Student: How does a binder grip a helical surface where greasy leucines and isoleucines lie among polar and charged side chains? It has to cover the former without stranding the latter away from water. The target is a tetratricopeptide repeat protein from Clostridioides difficile, and the binder is a 94-residue minibinder.

Target: VVYSGKTKKYISESIYQLAITNKLLGNKDEAIKYYKKYINTYTKNDQYYDDSYYELGMLYYDNGDLKNAQQTFYSLRSEVPDSMYNNSKIKEILSEK

Starting design: SELREEFDEFMEEIDEGAEPGDEIAEVARSLFRVALEVARRAGREAEAVRVVRRLRRRYRALRAAPPERRRDELEDQMALLEALAEELERRARQ

This is the structural model for those sequences.
Amino acid sequence: VVYSGKTKKYISESIYQLAITNKLLGNKDEAIKYYKKYINTYTKNDQYYDDSYYELGMLYYDNGDLKNAQQTFYSLRSEVPDSMYNNSKIKEILSEK
Amino acid sequence: SELREEFDEFMEEIDEGAEPGDEIAEVARSLFRVALEVARRAGREAEAVRVVRRLRRRYRALRAAPPERRRDELEDQMALLEALAEELERRARQ
């Protein structure tokens, strides 16, 4: 479904804001829910797409869920190969066993 | 227009109170943008002005809340944001 420019922008911004605010409040399950909603609903052409991938991967990683963290970061690298988030920190995480 | 004036005043009020990384300000901005777009799609400019004024009052109440209540108040604003984003999505579908 294609939304108008402002409608899509405001909805996507709201989803991202819900995700990051829940993360900052310590509501990790809710934050994961909204980051997943963002990456499943939007694309690399949307403002917070790679941010949402990065944040989701880091939530999994900080929670000790290495498998989901690595899967998320592999997907980030595949979906947005030119993202500034594809850095030495993510490479280090992807190398963990 | 009256709606434009209310919009500009609210954004200025948020900016005056905001610090870097201020989640209260960011949630308020998101809530305002979504609510305004819902009101525009409903085609009621006078209603949109009233919505903006109500959101400004809620923002001020959140800022005035004692520190021990601010988390709960922010979570209430986030619930409202979720509801309005869903409403906007429903109105945009067809």

Tutor: All the structures and binding effects here come from prediction, not from laboratory measurement. The binder starts by presenting two helices. Helix 2 runs along target Y10, E13, Q17 and T21, while helix 4 follows target I11, S14, L18 and L25. Each candidate edits the running best and is compared with it.

Student: What happens with S30H, R33L and V34M?

Tutor: That candidate is predicted to bind far worse. On binder helix 2, S30 lies against target Q17, R33 and V34 rest on target Y10, and R33 forms a salt bridge with target E13. Leucine cannot keep that bridge, and the other edits add bulk. No reliable complex emerges, so these explanations are inferences.

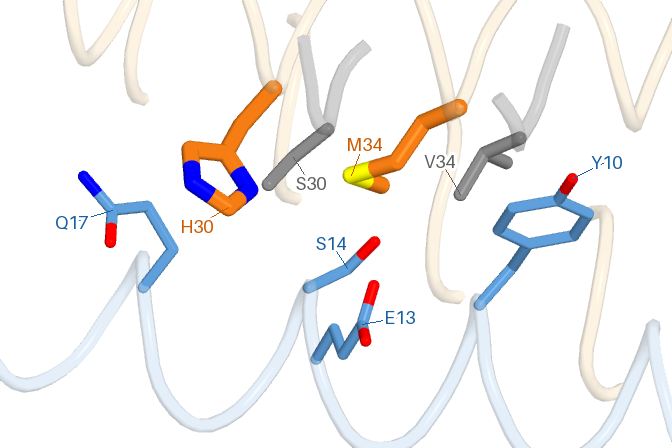
S30H and V34M near target Y10, E13, S14 and Q17, with old side chains gray, new ones orange and target residues blue. These views use one predicted model apiece and draw its polar contacts as dashes; the text goes by what most predictions agree on, which may be fewer bonds.

Student: And E23H, E26L and E37K?

Tutor: They are expected to hurt badly. Binder E23 hydrogen bonds to target Q17 and T21, E37 does so to target T7, and E26 only grazes target Q17. Removing these acids from helix 2 may cost polar contacts, though the new placement is too uncertain to tell.

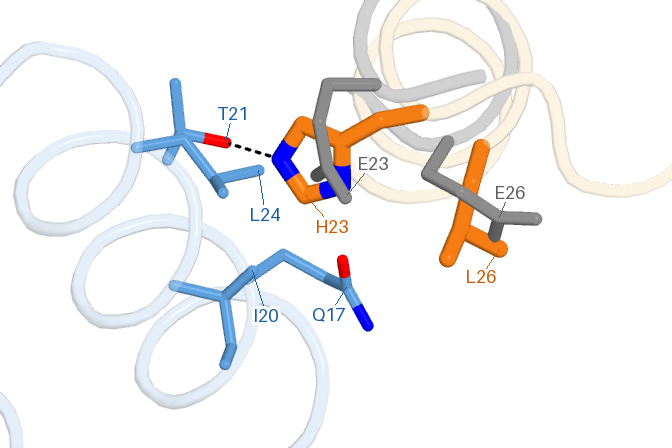
E23H and E26L with target Q17, I20, T21 and L24.

Student: How about E2R with M78E?

Tutor: The pair is computed to be favorable, and becomes the running best. Binder position 2, on helix 1, has no lasting target contact either way. On helix 4, M78 lies against target L18, T21, N22 and L25. Glutamate keeps the packing on L18, T21 and L25 and hydrogen bonds to N22, which plausibly suits this partly polar patch.

Elsewhere, binder E23 now meets target I20 and forms a salt bridge with target K23, though it also nears the like-charged target E55. Hydrogen bonds from binder E37 to target T7 and binder R71 to target N27 disappear. Neither edit is tested alone, so the credit stays shared.

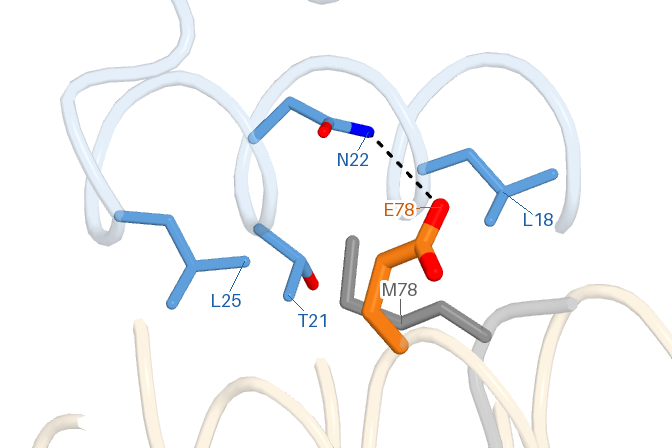
M78E with target L18, T21, N22 and L25.

Student: What do E37S and E78Q do?

Tutor: A large loss of binding is predicted, with no dependable pose. Serine has less reach than binder E37 for covering target Y10. Glutamine could in principle still hydrogen bond to target N22, so the old contacts do not fully explain a drop this size.

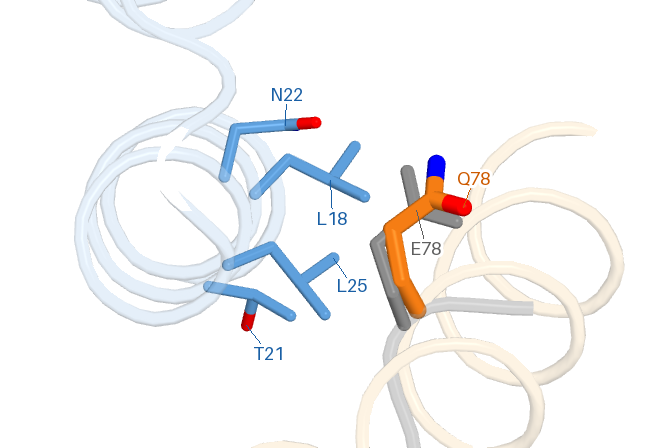
E78Q with target L18, T21, N22 and L25.

Student: Suppose we take E23Q, I24R and E37A.

Tutor: This candidate is predicted to bind worse. Binder Q23 touches target I20 and L24, escaping the repulsion from target E55 but giving up the bridge to target K23. Binder residue 24 only brushes target L24 before and after, and A37 still meets target Y10. Binder V27 also leaves target I20. Lost pairing and packing may both contribute.

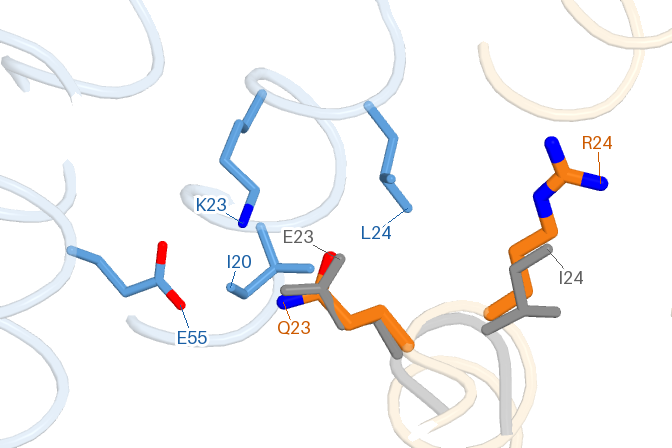
E23Q and I24R with target I20, K23, L24 and E55.

Student: What about E26H and R33A?

Tutor: These are computed to be strongly unfavorable, and the binder finds no clear position. Binder E26 has little contact to lose. Alanine at 33 would relieve the charge conflict with target K9, but cannot span target Y10 to pair with target E13. That suggests the arginine is worth its repulsion.

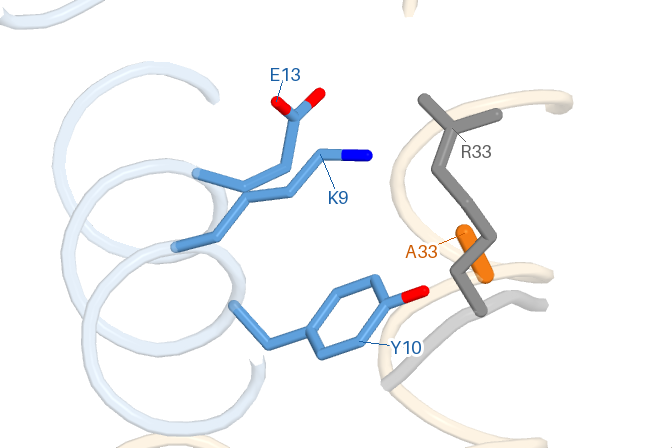
R33A with target K9, Y10 and E13.

Student: How do E26D and E82Q fare?

Tutor: They are expected to hurt. Binder E26 skims target Q17, and E82, on helix 4, now only skims target L18 and Y34. One edit shortens an acid and the other neutralizes one. The resulting pose is uncertain, and such faint contacts do not explain the loss.

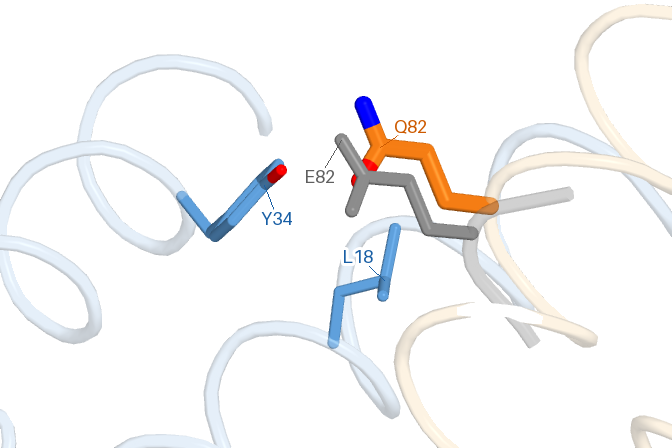
E82Q with target L18 and Y34.

Student: And E37I together with L74K?

Tutor: Predicted binding is much worse, with no trustworthy arrangement of the chains. Binder L74 on helix 4 nestles against target L24 and L25, where a lysine's charge would probably be poorly accommodated. Isoleucine also replaces the flexible E37 beside target Y10 with a branched side chain, so either edit could be responsible.

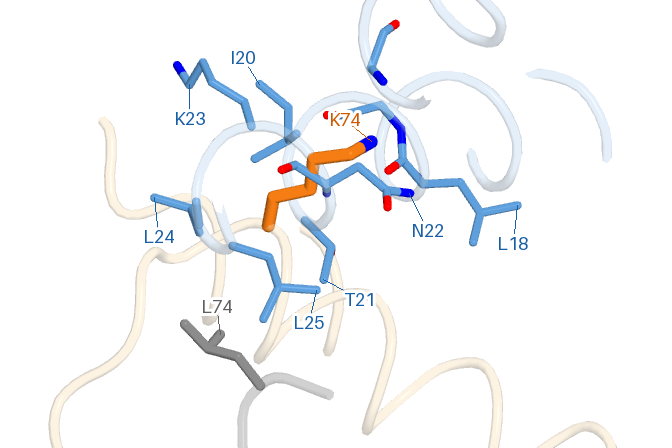
L74K laid onto the earlier design's pose, with target L18 through L25 and A31.

Student: What comes of E23K, E26Q and A85V?

Tutor: Binding is predicted to be about the same, so the running best stays. Binder K23 loses the bridge to target K23 and the repulsion from target E55, and lies on target I20 and L24. Binder Q26 still grazes target Q17, while V85 on helix 4 lightly touches target I11, S14 and L18.

Binder E37 regains its bond to target T7, but V27 leaves target Q17 and I20, and S30 loses a bond to target E13. The gains and losses may cancel. An acid at binder position 23 appears not to be essential.

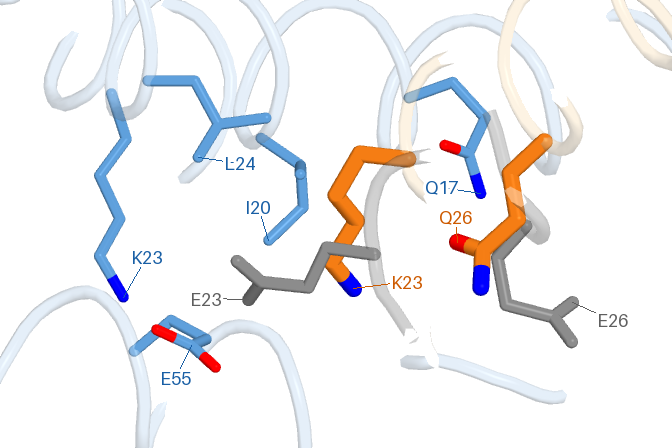
E23K and E26Q with target Q17, I20, K23, L24 and E55.

Student: What if S30H is paired with R33W?

Tutor: That is expected to hurt severely. In the running best, binder S30 hydrogen bonds to target E13 and Q17. Histidine may not fit there, and tryptophan, though it might stack on target Y10, cannot replace the salt bridge to E13. There is no credible pose to check this against.

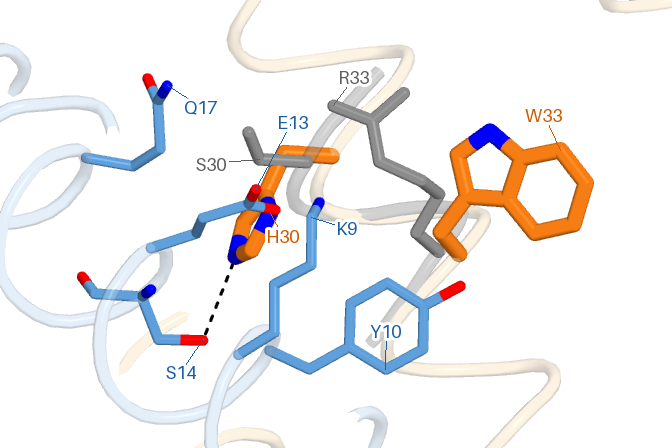
S30H and R33W with target K9, Y10, E13, S14 and Q17.

Student: How about S30N and E82Y?

Tutor: The combination is computed to be very unfavorable, leaving the placement unresolved. Asparagine can hydrogen bond, but needs more room than serine beside target E13 and Q17. Tyrosine also puts a large ring near target L18 and Y34. Crowding at either spot is possible.

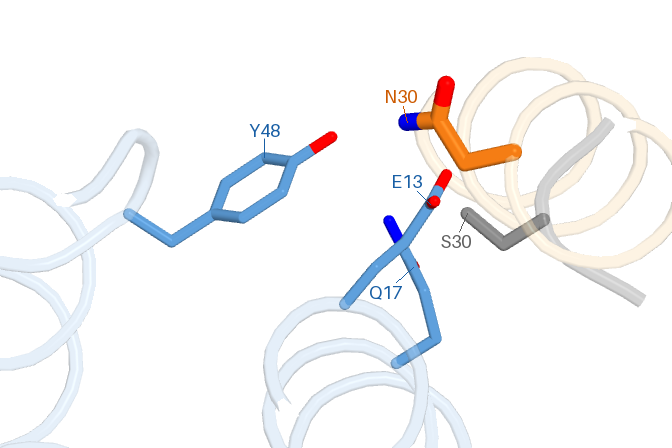
S30N laid onto the earlier design's pose, with target E13, Q17 and Y48.

Student: What do you make of E26M, E89D and R93K?

Tutor: This candidate is predicted to bind far worse, without a settled pose. Near the end of helix 4, binder E89 leans on target I11, which a shorter aspartate may not reach. Binder R93 and E26 make only glancing contact with target Y3 and Q17, respectively, so the contacts say little about the size of the drop.

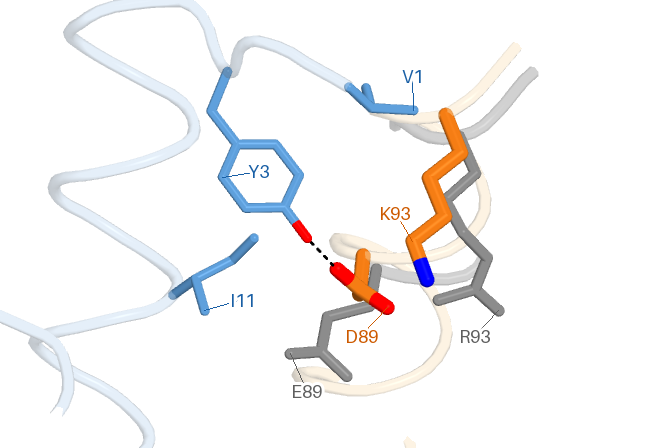
E89D and R93K with target V1, Y3 and I11.

Student: And V27Q, L88A and R93L?

Tutor: They are expected to hurt greatly, and no convincing complex forms. Binder V27 sits against target Q17 and I20, and L88 covers target Y10 and I11. Making the first polar and trimming the second probably weakens hydrophobic packing on both helices. The lightly engaged R93 changes too, so its part is unknown.

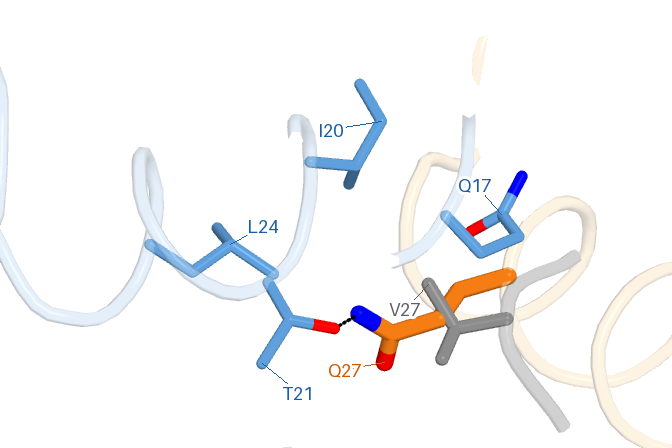
V27Q with target Q17, I20, T21 and L24.

Student: What about E78H, L88A and E89M?

Tutor: The computed effect is strongly unfavorable, and the docking is doubtful. Histidine's rigid ring may not follow binder E78 across target L18, T21 and L25. Methionine could still touch target I11, but alanine again removes most of the side chain covering target Y10 and I11. Binder L88 looks useful, though it is never changed alone.

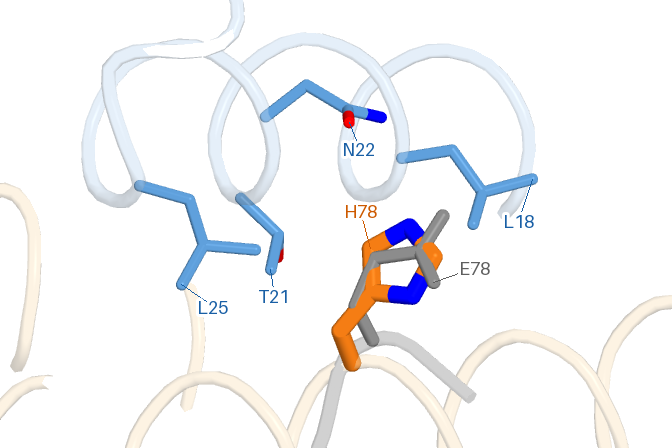
E78H with target L18, T21, N22 and L25.

Student: How do S30R and E82L turn out?

Tutor: Much worse binding is predicted, with no reliable pose. Arginine might seem a partner for target E13, but like histidine and asparagine it may be too large for serine's place. Leucine could suit target L18, yet offers no polar group to target Y34.

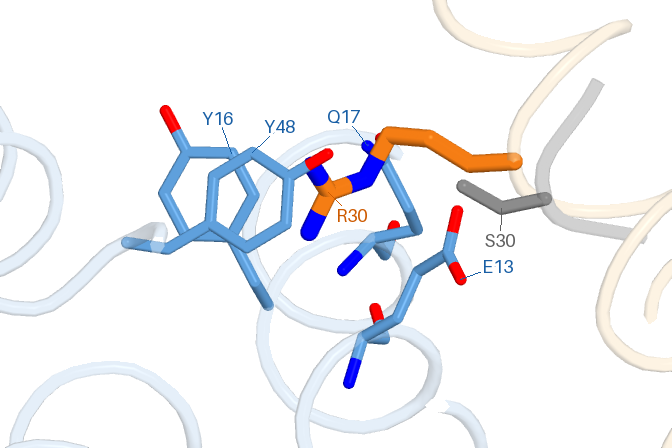
S30R laid onto the earlier design's pose, with target E13, Y16, Q17 and Y48.

Student: What happens with D72E, E78R and L81F?

Tutor: This candidate is predicted to bind far better, and becomes the running best. All the edits lie on helix 4, where position 72 has no persistent target contact. Binder R78 gives up target L18 and the bond to N22, but still lies along target T21 and L25. Binder F81 meets target S14, Q17 and L18, as leucine did, and its broader ring may fill that space more fully.

Binder E82 now packs against target L18 and hydrogen bonds to target Y34. Meanwhile binder S30 loses its bond to target Q17, and R40 approaches the like-charged target K6. No single edit can claim the gain, but the N22 bond is evidently dispensable.

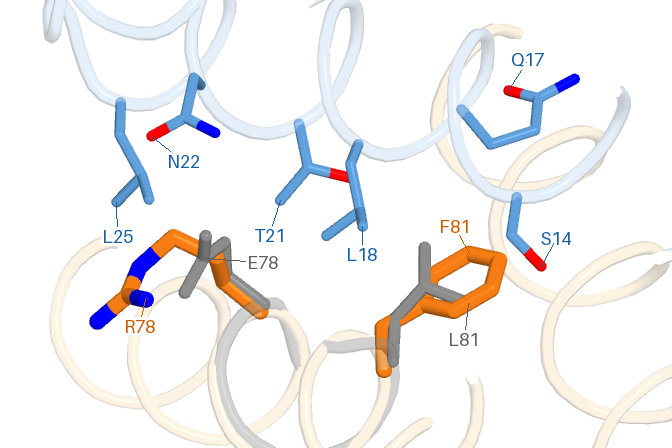
E78R and L81F with target S14, Q17, L18, T21, N22 and L25.

Student: Which design is best overall?

Tutor: That one, which carries E2R, D72E, M78R and L81F relative to the start. It is predicted to bind far better than the starting design, with a confidently modelled interface.

Final design: SRLREEFDEFMEEIDEGAEPGDEIAEVARSLFRVALEVARRAGREAEAVRVVRRLRRRYRALRAAPPERRREELEDQRALFEALAEELERRARQ

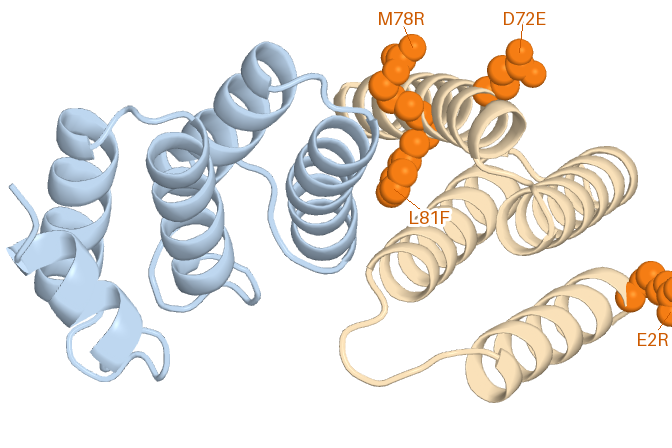
The whole final complex, with the target pale blue, the binder pale orange and side chains that differ from the start as orange spheres.

Student: So what does this target want from a binder?

Tutor: The predictions favor hydrophobic cover with well-placed polar partners, though edits made in groups leave each preference tentative. On binder helix 4, that means L74 against target L24 and L25, F81 over target S14, Q17 and L18, and L88 on target Y10 and I11. Binder E82 supplies a hydrogen bond to target Y34. Position 78 accommodates glutamate or arginine along target T21 and L25, so no particular charge seems required, although the candidates with glutamine or histidine there fare poorly.

On binder helix 2, they favor V27 against target I20, a small polar S30 beside target E13, and R33 crossing target Y10 to pair with E13, with V34 and E37 also on that ring. Positions 23 and 26 allow some variation. The predictions argue against enlarging binder residue 30, removing the arginine at 33, putting a charge at 74, or shrinking the leucine at 88.